Substitutions in an antibody against a UspA domain

The target is a UspA domain-containing protein from Liquorilactobacillus vini.

Target sequence (residues written without a prefix): MMKENQPPQLLVCLSNSASNRQTLRLAADLAAGRQAKLSGIYISQSSTLVNDPGLLANFRLAEDLGMKITILYGTDRVHLLSEYAKQKKITTLIYERGYLKG

Starting antibody Fv (heavy chain H: and light chain L:, each numbered sequentially): VH: EVQLVQSGAEVKKPGESLKISCKASGYTYDYNVIGWVRQMPGKGLEWMGIIDIGDSDTRYSPSFQGQVTISADKSISTAYLQWSSLKASDTAMYYCARMKPFSNAFEYWGQGTLVTVSS VL: DIQMTQSPSSLSASVGDRVTITCQASQDIINQLNWYQQKPGKAPKLLIYDADDLETGVPSRFSGSGSGTDFTLTISSLQPEDIATYYCQQLDIQPLYTFGQGTKVEIK

Every structure and binding outcome described here came from computation, and none was measured.

When H:R59Y, L:N31S and L:L96F were introduced into the starting design, predicted binding weakened, and the antibody could not be placed reliably. H:Arg59 had rested against Ser47, L:Asn31 had hydrogen-bonded to the backbone of Ile69, and L:Leu96 had no regular partner. Serine may have been too short to keep that bond, but the three changes could not be separated.

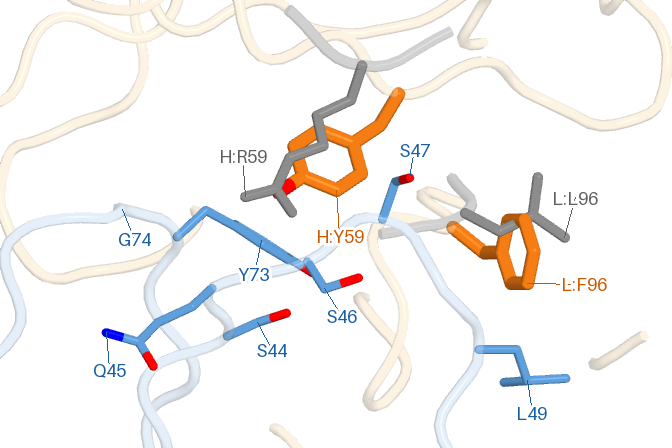
H:R59Y and L:L96F with Ser44, Ser47 and Tyr73, showing old side chains in gray, new ones in orange and target residues in blue. The close-ups each come from a single predicted structure, whose polar contacts are dashed; a bond that most other predictions lack is treated as absent in the text.

For the variant with H:Y31V, L:D28Q and L:I30R, the interface was predicted to bind worse, again without a dependable structure. H:Tyr31 had leaned on Leu80, L:Asp28 had formed a salt bridge with Arg60, and L:Ile30 had lain against Phe59 and Glu63. Removing a negative charge and adding a positive one near Arg60 plausibly hurt, as could losing the tyrosine ring.

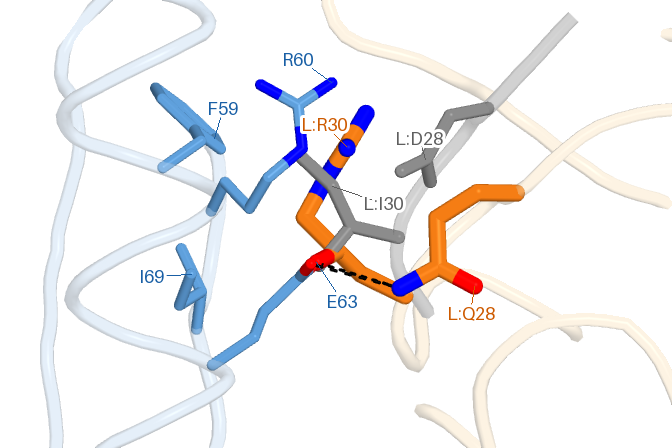
L:I30R and L:D28Q with target Phe59, Arg60 and Glu63.

Given L:I93Q alone, modelled binding dropped, and the binding position became uncertain. L:Ile93, in CDR-L3, had touched Leu56 on a target helix. A polar amide is a poor partner for leucine, which suggested that this spot needed a hydrophobic side chain. The starting design remained the current lead.

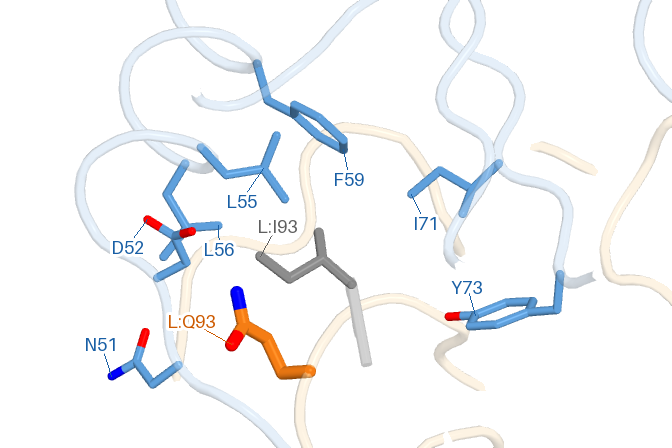
L:I93Q laid onto the earlier design's pose, with target Leu55, Leu56 and Phe59.

H:P101I, L:Q94N and L:L96R together likely made the antibody a tighter binder, and all three were carried forward. L:Gln94 had touched Thr48, whereas the shorter L:Asn94 settled against Leu49 and Val50 and hydrogen-bonded to the Val50 backbone. Neither H:Ile101 nor L:Arg96 held a consistent contact, and H:Met99 replaced H:Asn104 against Tyr73. A closer fit to the Val50 loop may have helped, though indirect effects of the other two substitutions were also possible.

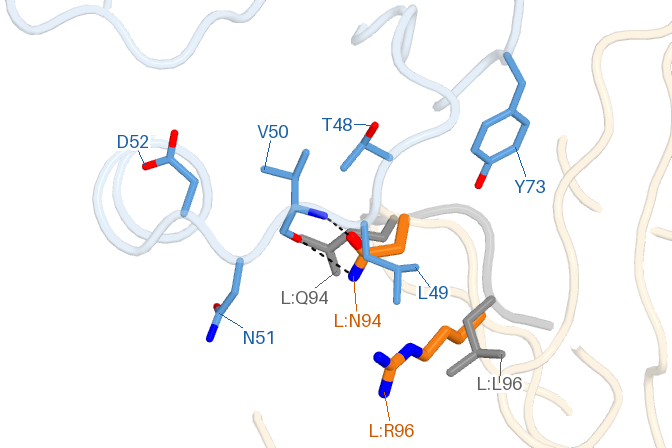
L:Q94N and L:L96R with target Thr48, Leu49, Val50 and Tyr73.

L:I30F brought a large gain in predicted affinity and joined the current lead. In CDR-L1, the isoleucine had touched Phe59, Glu63 and Ile69, while the phenylalanine lay along Phe59, Arg60 and Glu63. A broad ring probably covered this helix better, meeting both Phe59 and the nonpolar stems of its charged neighbours. The L:Asp28 salt bridge to Arg60 disappeared, but H:Asn104 gained a hydrogen bond to the Ile71 backbone, and H:Asp30 and H:Asp57 came against His79 and Thr75. One substitution thus seemed to reseat both chains.

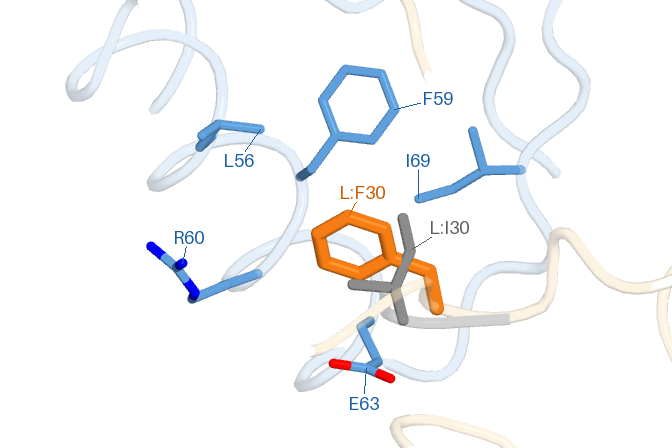
L:I30F with target Phe59, Arg60, Glu63 and Ile69.

The computed result for H:D30I, L:D52Y and L:L91R was much weaker binding, with no trustworthy placement. H:Asp30 had hydrogen-bonded to His79, L:Asp52 had paired with Lys68, and L:Leu91 had sat against Ile71. Any of the three could have been costly, since two removed acidic partners and the other brought a charge to a hydrophobic contact.

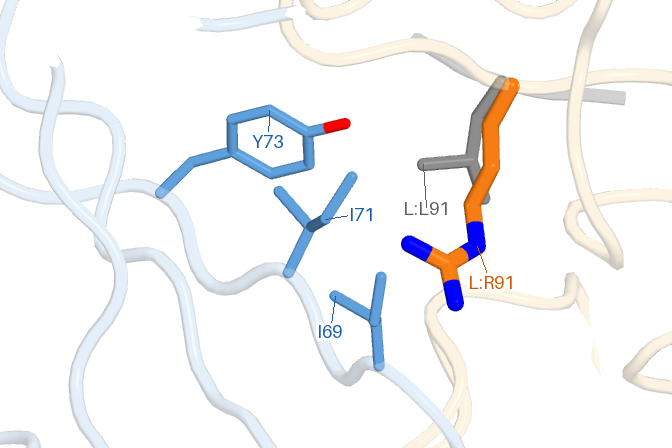
L:L91R with target Ile69, Ile71 and Tyr73.

Introducing H:Y29L, H:D30R and H:I50Y into the current lead sharply weakened predicted binding and left the complex ill-defined. H:Tyr29 had touched Gln87, H:Asp30 had bonded to His79, and H:Ile50 had met Tyr73. Arginine cannot accept a hydrogen bond through its side chain as aspartate does, and a tyrosine might have crowded Tyr73, but neither idea was tested alone.

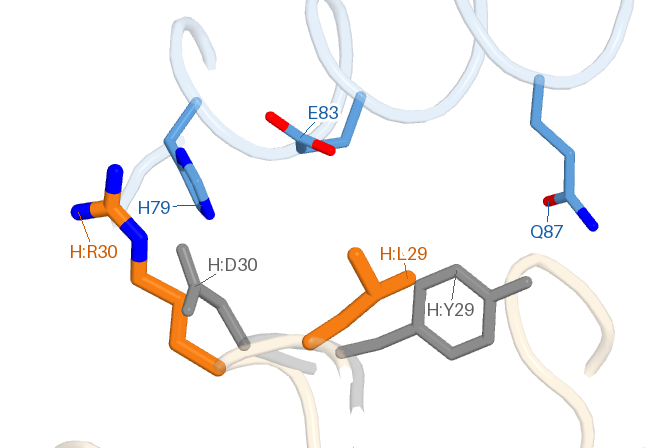
H:D30R and H:Y29L with target His79, Glu83 and Gln87.

With H:Y31F, H:T58S and H:F102S, the interface was expected to bind about as before, and the current lead stood. H:Phe31 kept the Leu80 contact but lacked the tyrosine's hydrogen bond to the Tyr73 backbone. Position H:58 only grazed Ser47 either way. H:Ser102 exchanged the phenylalanine's contacts with Tyr84 and Gln87 for one with Lys88, while H:Ile101 moved against Glu83 and Gln87, perhaps compensating.

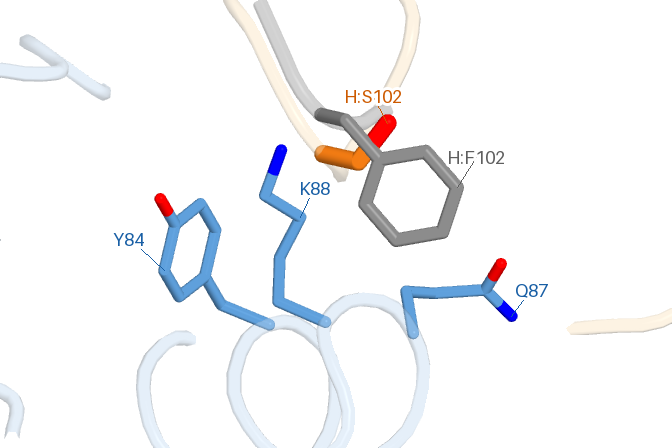
H:F102S with target Tyr84, Gln87 and Lys88.

Given H:F102E alone, modelled binding stayed level, and the substitution was not kept. The glutamate touched Gln87 and Lys88 in place of Tyr84 and Gln87, without forming a salt bridge. Since serine had also been tolerated, this CDR-H3 position appeared to depend little on its aromatic ring.

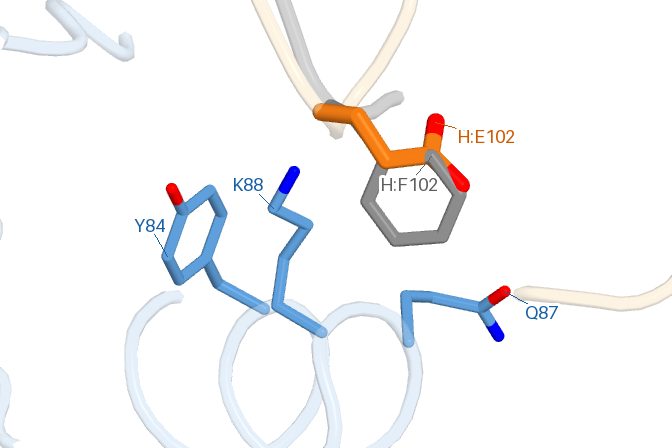
H:F102E with target Tyr84, Gln87 and Lys88.

H:Y29S, H:V33F and L:Q32L likely tightened binding, and this variant became the current lead. H:Phe33 reached Tyr73, which the smaller valine had not reliably done. L:Leu32 gave up the glutamine's hydrogen bond to the Ile69 backbone but stayed against Ile71, and H:Ser29 let go of Gln87. H:Tyr31 and H:Phe102 gained contact with Leu72, while contacts to Thr75 were lost. Better nonpolar coverage of the strand from Ile71 to Tyr73 was a reasonable explanation, though no single substitution could take the credit.

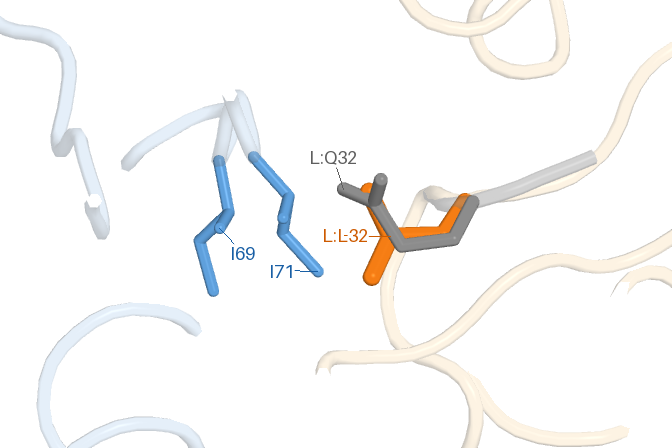
L:Q32L with target Ile69 and Ile71.

The variant with H:T28I, H:M99I and L:I93Q showed a loss in predicted affinity. By now L:Ile93 nestled among Tyr42, Leu55 and Phe59, with its backbone hydrogen-bonded to Ser44, but glutamine merely brushed Leu56. H:Ile99 lost the methionine's contact with Tyr73, and position H:28 had no lasting contact either way. H:Arg59 also lost its bonds to Ser44. The result agreed with the earlier test of L:I93Q alone.

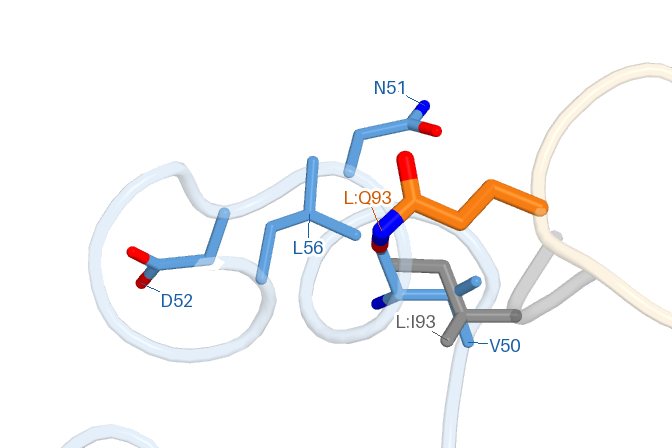
L:I93Q with target Val50, Asn51 and Leu56, the old binder laid onto the new pose.

Binding was computed to be far weaker for L:F30I, L:L32M and L:N94S. L:Ile30 still touched Phe59, Arg60 and Glu63 but no longer Ile69. L:Met32 added Phe59 to its Ile71 contact, and L:Ser94 traded contact with Val50 for a hydrogen bond to the Leu49 backbone. These modest shifts hardly explained the size of the loss, although reversing the favorable L:I30F was the likeliest cause.

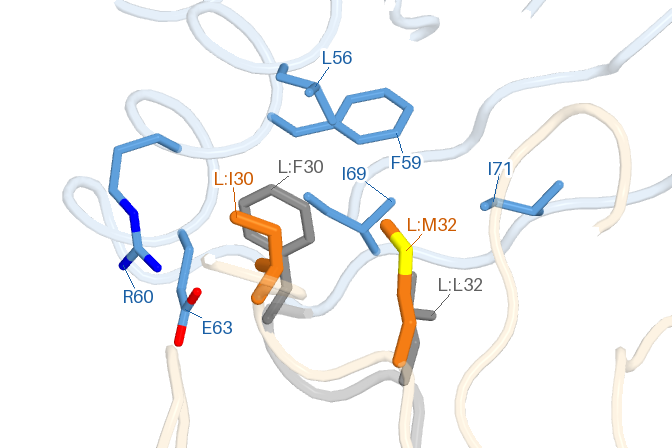
L:F30I and L:L32M with target Phe59, Arg60, Ile69 and Ile71.

When H:S103T, L:F30Y and L:N94K were introduced, predicted binding fell steeply. L:Tyr30 kept Phe59, Glu63 and Ile69 but lost Arg60, and L:Lys94 left Val50 and only skimmed Leu49 and Asn51. Position H:103 stayed out of regular contact, while the H:Arg59 bonds to Ser44 and the L:Leu91 contact with Ile71 vanished. The added hydroxyl, the long charged lysine or both may have disturbed the fit.

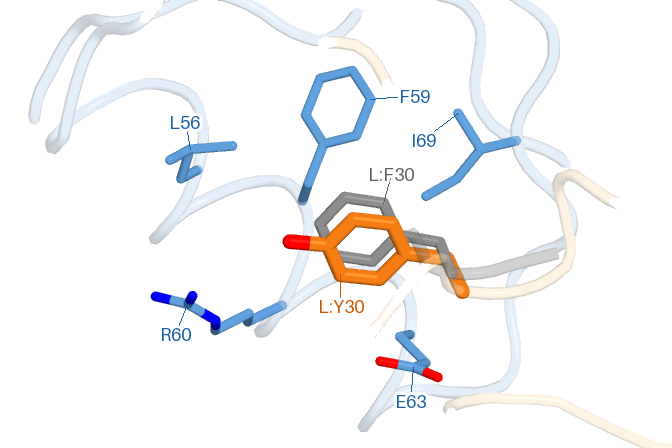
L:F30Y with target Phe59, Arg60, Glu63 and Ile69.

For L:N31D, L:D50E and L:Y97T, the modelled interface bound much worse. L:Asp31 remained against Lys68 but lost the asparagine's contact and backbone hydrogen bond with Ile69. L:Glu50 kept the existing backbone bond to Lys68, and L:Thr97 dropped a faint contact with Tyr73. Aspartate lacks asparagine's side-chain donor and added charge near the acidic CDR-L2, so it was a plausible source of the loss.

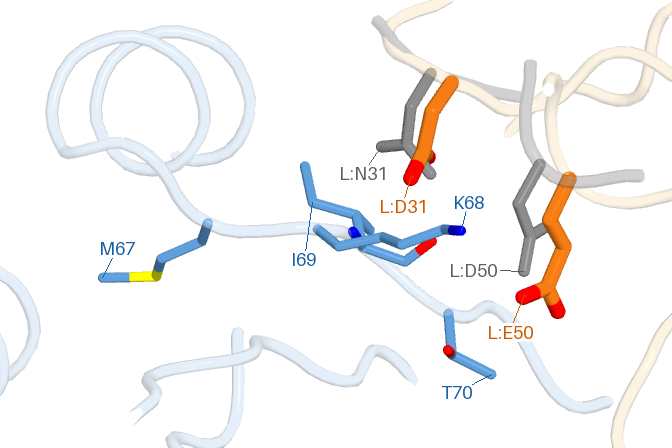
L:N31D and L:D50E with target Lys68 and Ile69.

Given L:F30L, L:D53S and L:I93L, expected binding dropped a long way, and no reliable arrangement emerged. The substitutions removed the ring lying on the Phe59 helix, took away the acid at L:53 that paired with Lys68, and reshaped the side chain beside Tyr42 and Leu55. Keeping L:30 and L:93 hydrophobic was not enough in this combination.

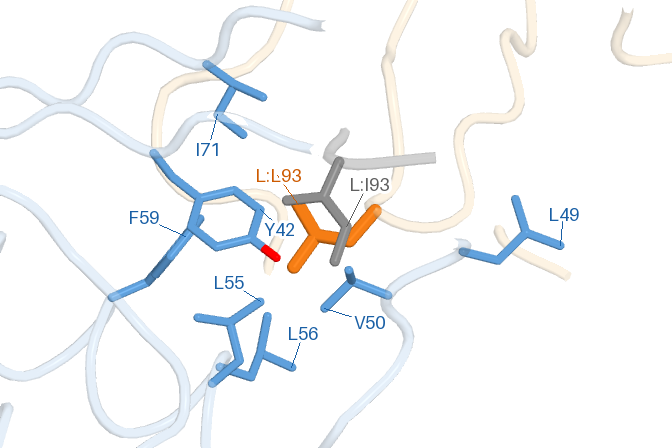
L:I93L with target Tyr42, Leu55 and Phe59.

L:L32R alone likely made the antibody a far looser binder. The arginine gained a hydrogen bond to the Ile69 backbone but gave up the leucine's contact with Ile71. Nearby, L:Phe30 lost Ile69 and L:Asn31 lost Lys68. The new bond apparently could not repay the cost of a long, charged side chain on a hydrophobic patch.

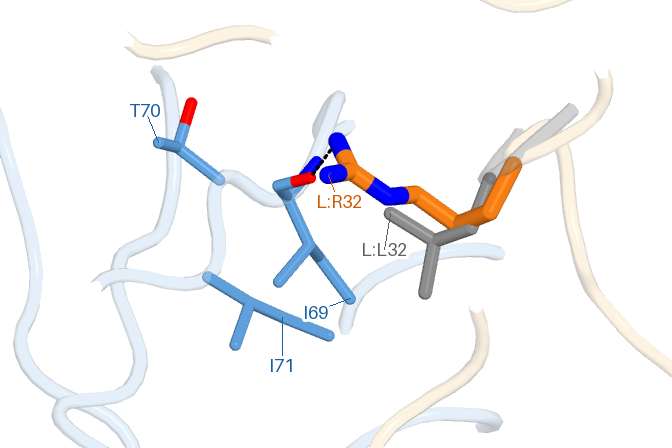
L:L32R with target Ile69, Thr70 and Ile71.

The combination of L:D28S, L:D53S and L:L91Y gave a loss in predicted affinity. L:Ser28 removed a like-charge clash with Glu63, but L:Ser53 reduced the Lys68 salt bridge to a hydrogen bond. L:Tyr91 only grazed Ile71 and Tyr73, whereas leucine had sat firmly on Ile71, and H:Arg59 lost Ser44 and Tyr73. These losses seemingly outweighed any relief from repulsion.

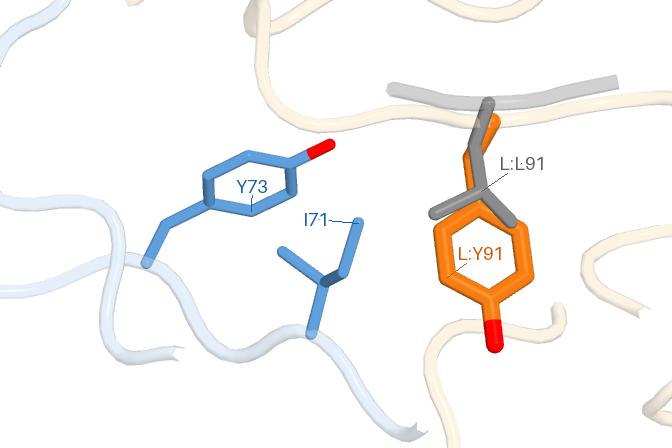
L:L91Y with target Ile71 and Tyr73.

Much weaker binding was computed for H:M99V, L:F30I and L:I93V. H:Val99 no longer held Tyr73, and L:Ile30 lost Arg60. L:Val93 kept the backbone bond to Ser44 and touched Phe59 and Ile71, but lost Tyr42 and Leu55. All three side chains were smaller and probably left the interface less well filled.

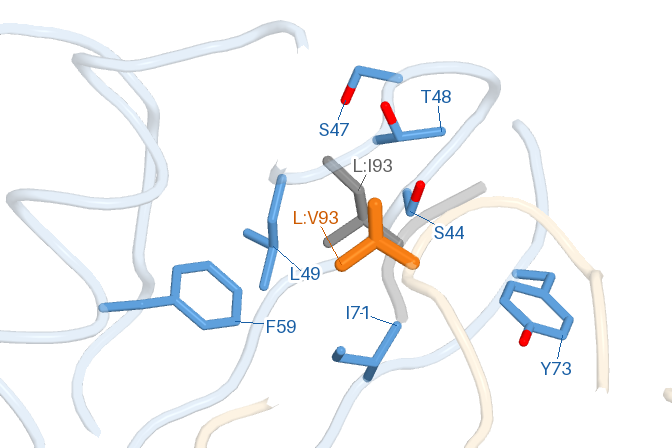
L:I93V with target Ser44, Phe59 and Ile71.

The best design overall carried H:Y29S, H:V33F, H:P101I, L:I30F, L:Q32L, L:Q94N and L:L96R. It was predicted to bind far better than the starting antibody, with a confidently modelled interface.

Final sequence: VH: EVQLVQSGAEVKKPGESLKISCKASGYTSDYNFIGWVRQMPGKGLEWMGIIDIGDSDTRYSPSFQGQVTISADKSISTAYLQWSSLKASDTAMYYCARMKIFSNAFEYWGQGTLVTVSS VL: DIQMTQSPSSLSASVGDRVTITCQASQDIFNLLNWYQQKPGKAPKLLIYDADDLETGVPSRFSGSGSGTDFTLTISSLQPEDIATYYCQQLDINPRYTFGQGTKVEIK

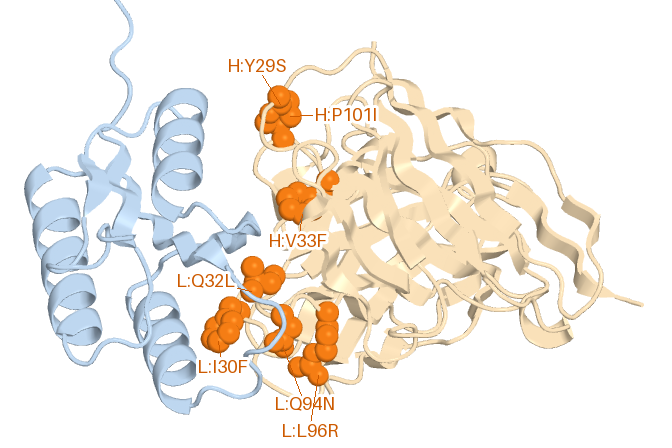
The whole final complex, with the target in pale blue, the binder in pale orange and side chains that differ from the start as orange spheres.

Against this target, the predictions favored well-fitted hydrophobic side chains on the Phe59 helix and the Ile69 to Tyr73 strand. The clearest evidence, from single substitutions, was for phenylalanine over isoleucine at L:30, isoleucine over glutamine at L:93, and leucine over arginine at L:32. Combined substitutions gave less certain support to L:Leu91 against Ile71 and to H:Phe33, H:Ile50 and H:Met99 around Tyr73.

Around that core, and also on combined evidence, the predictions favored L:Asn31 bonding to the Ile69 backbone, L:Asn94 beside Val50, acids at L:52 and L:53 for Lys68, and H:Asp30 for His79. H:102 tolerated both a small polar and an acidic side chain. The changes to avoid appeared to be charge against Ile71, polar or smaller side chains at L:30 and L:93, and new hydrogen bonds gained at the expense of hydrophobic contact.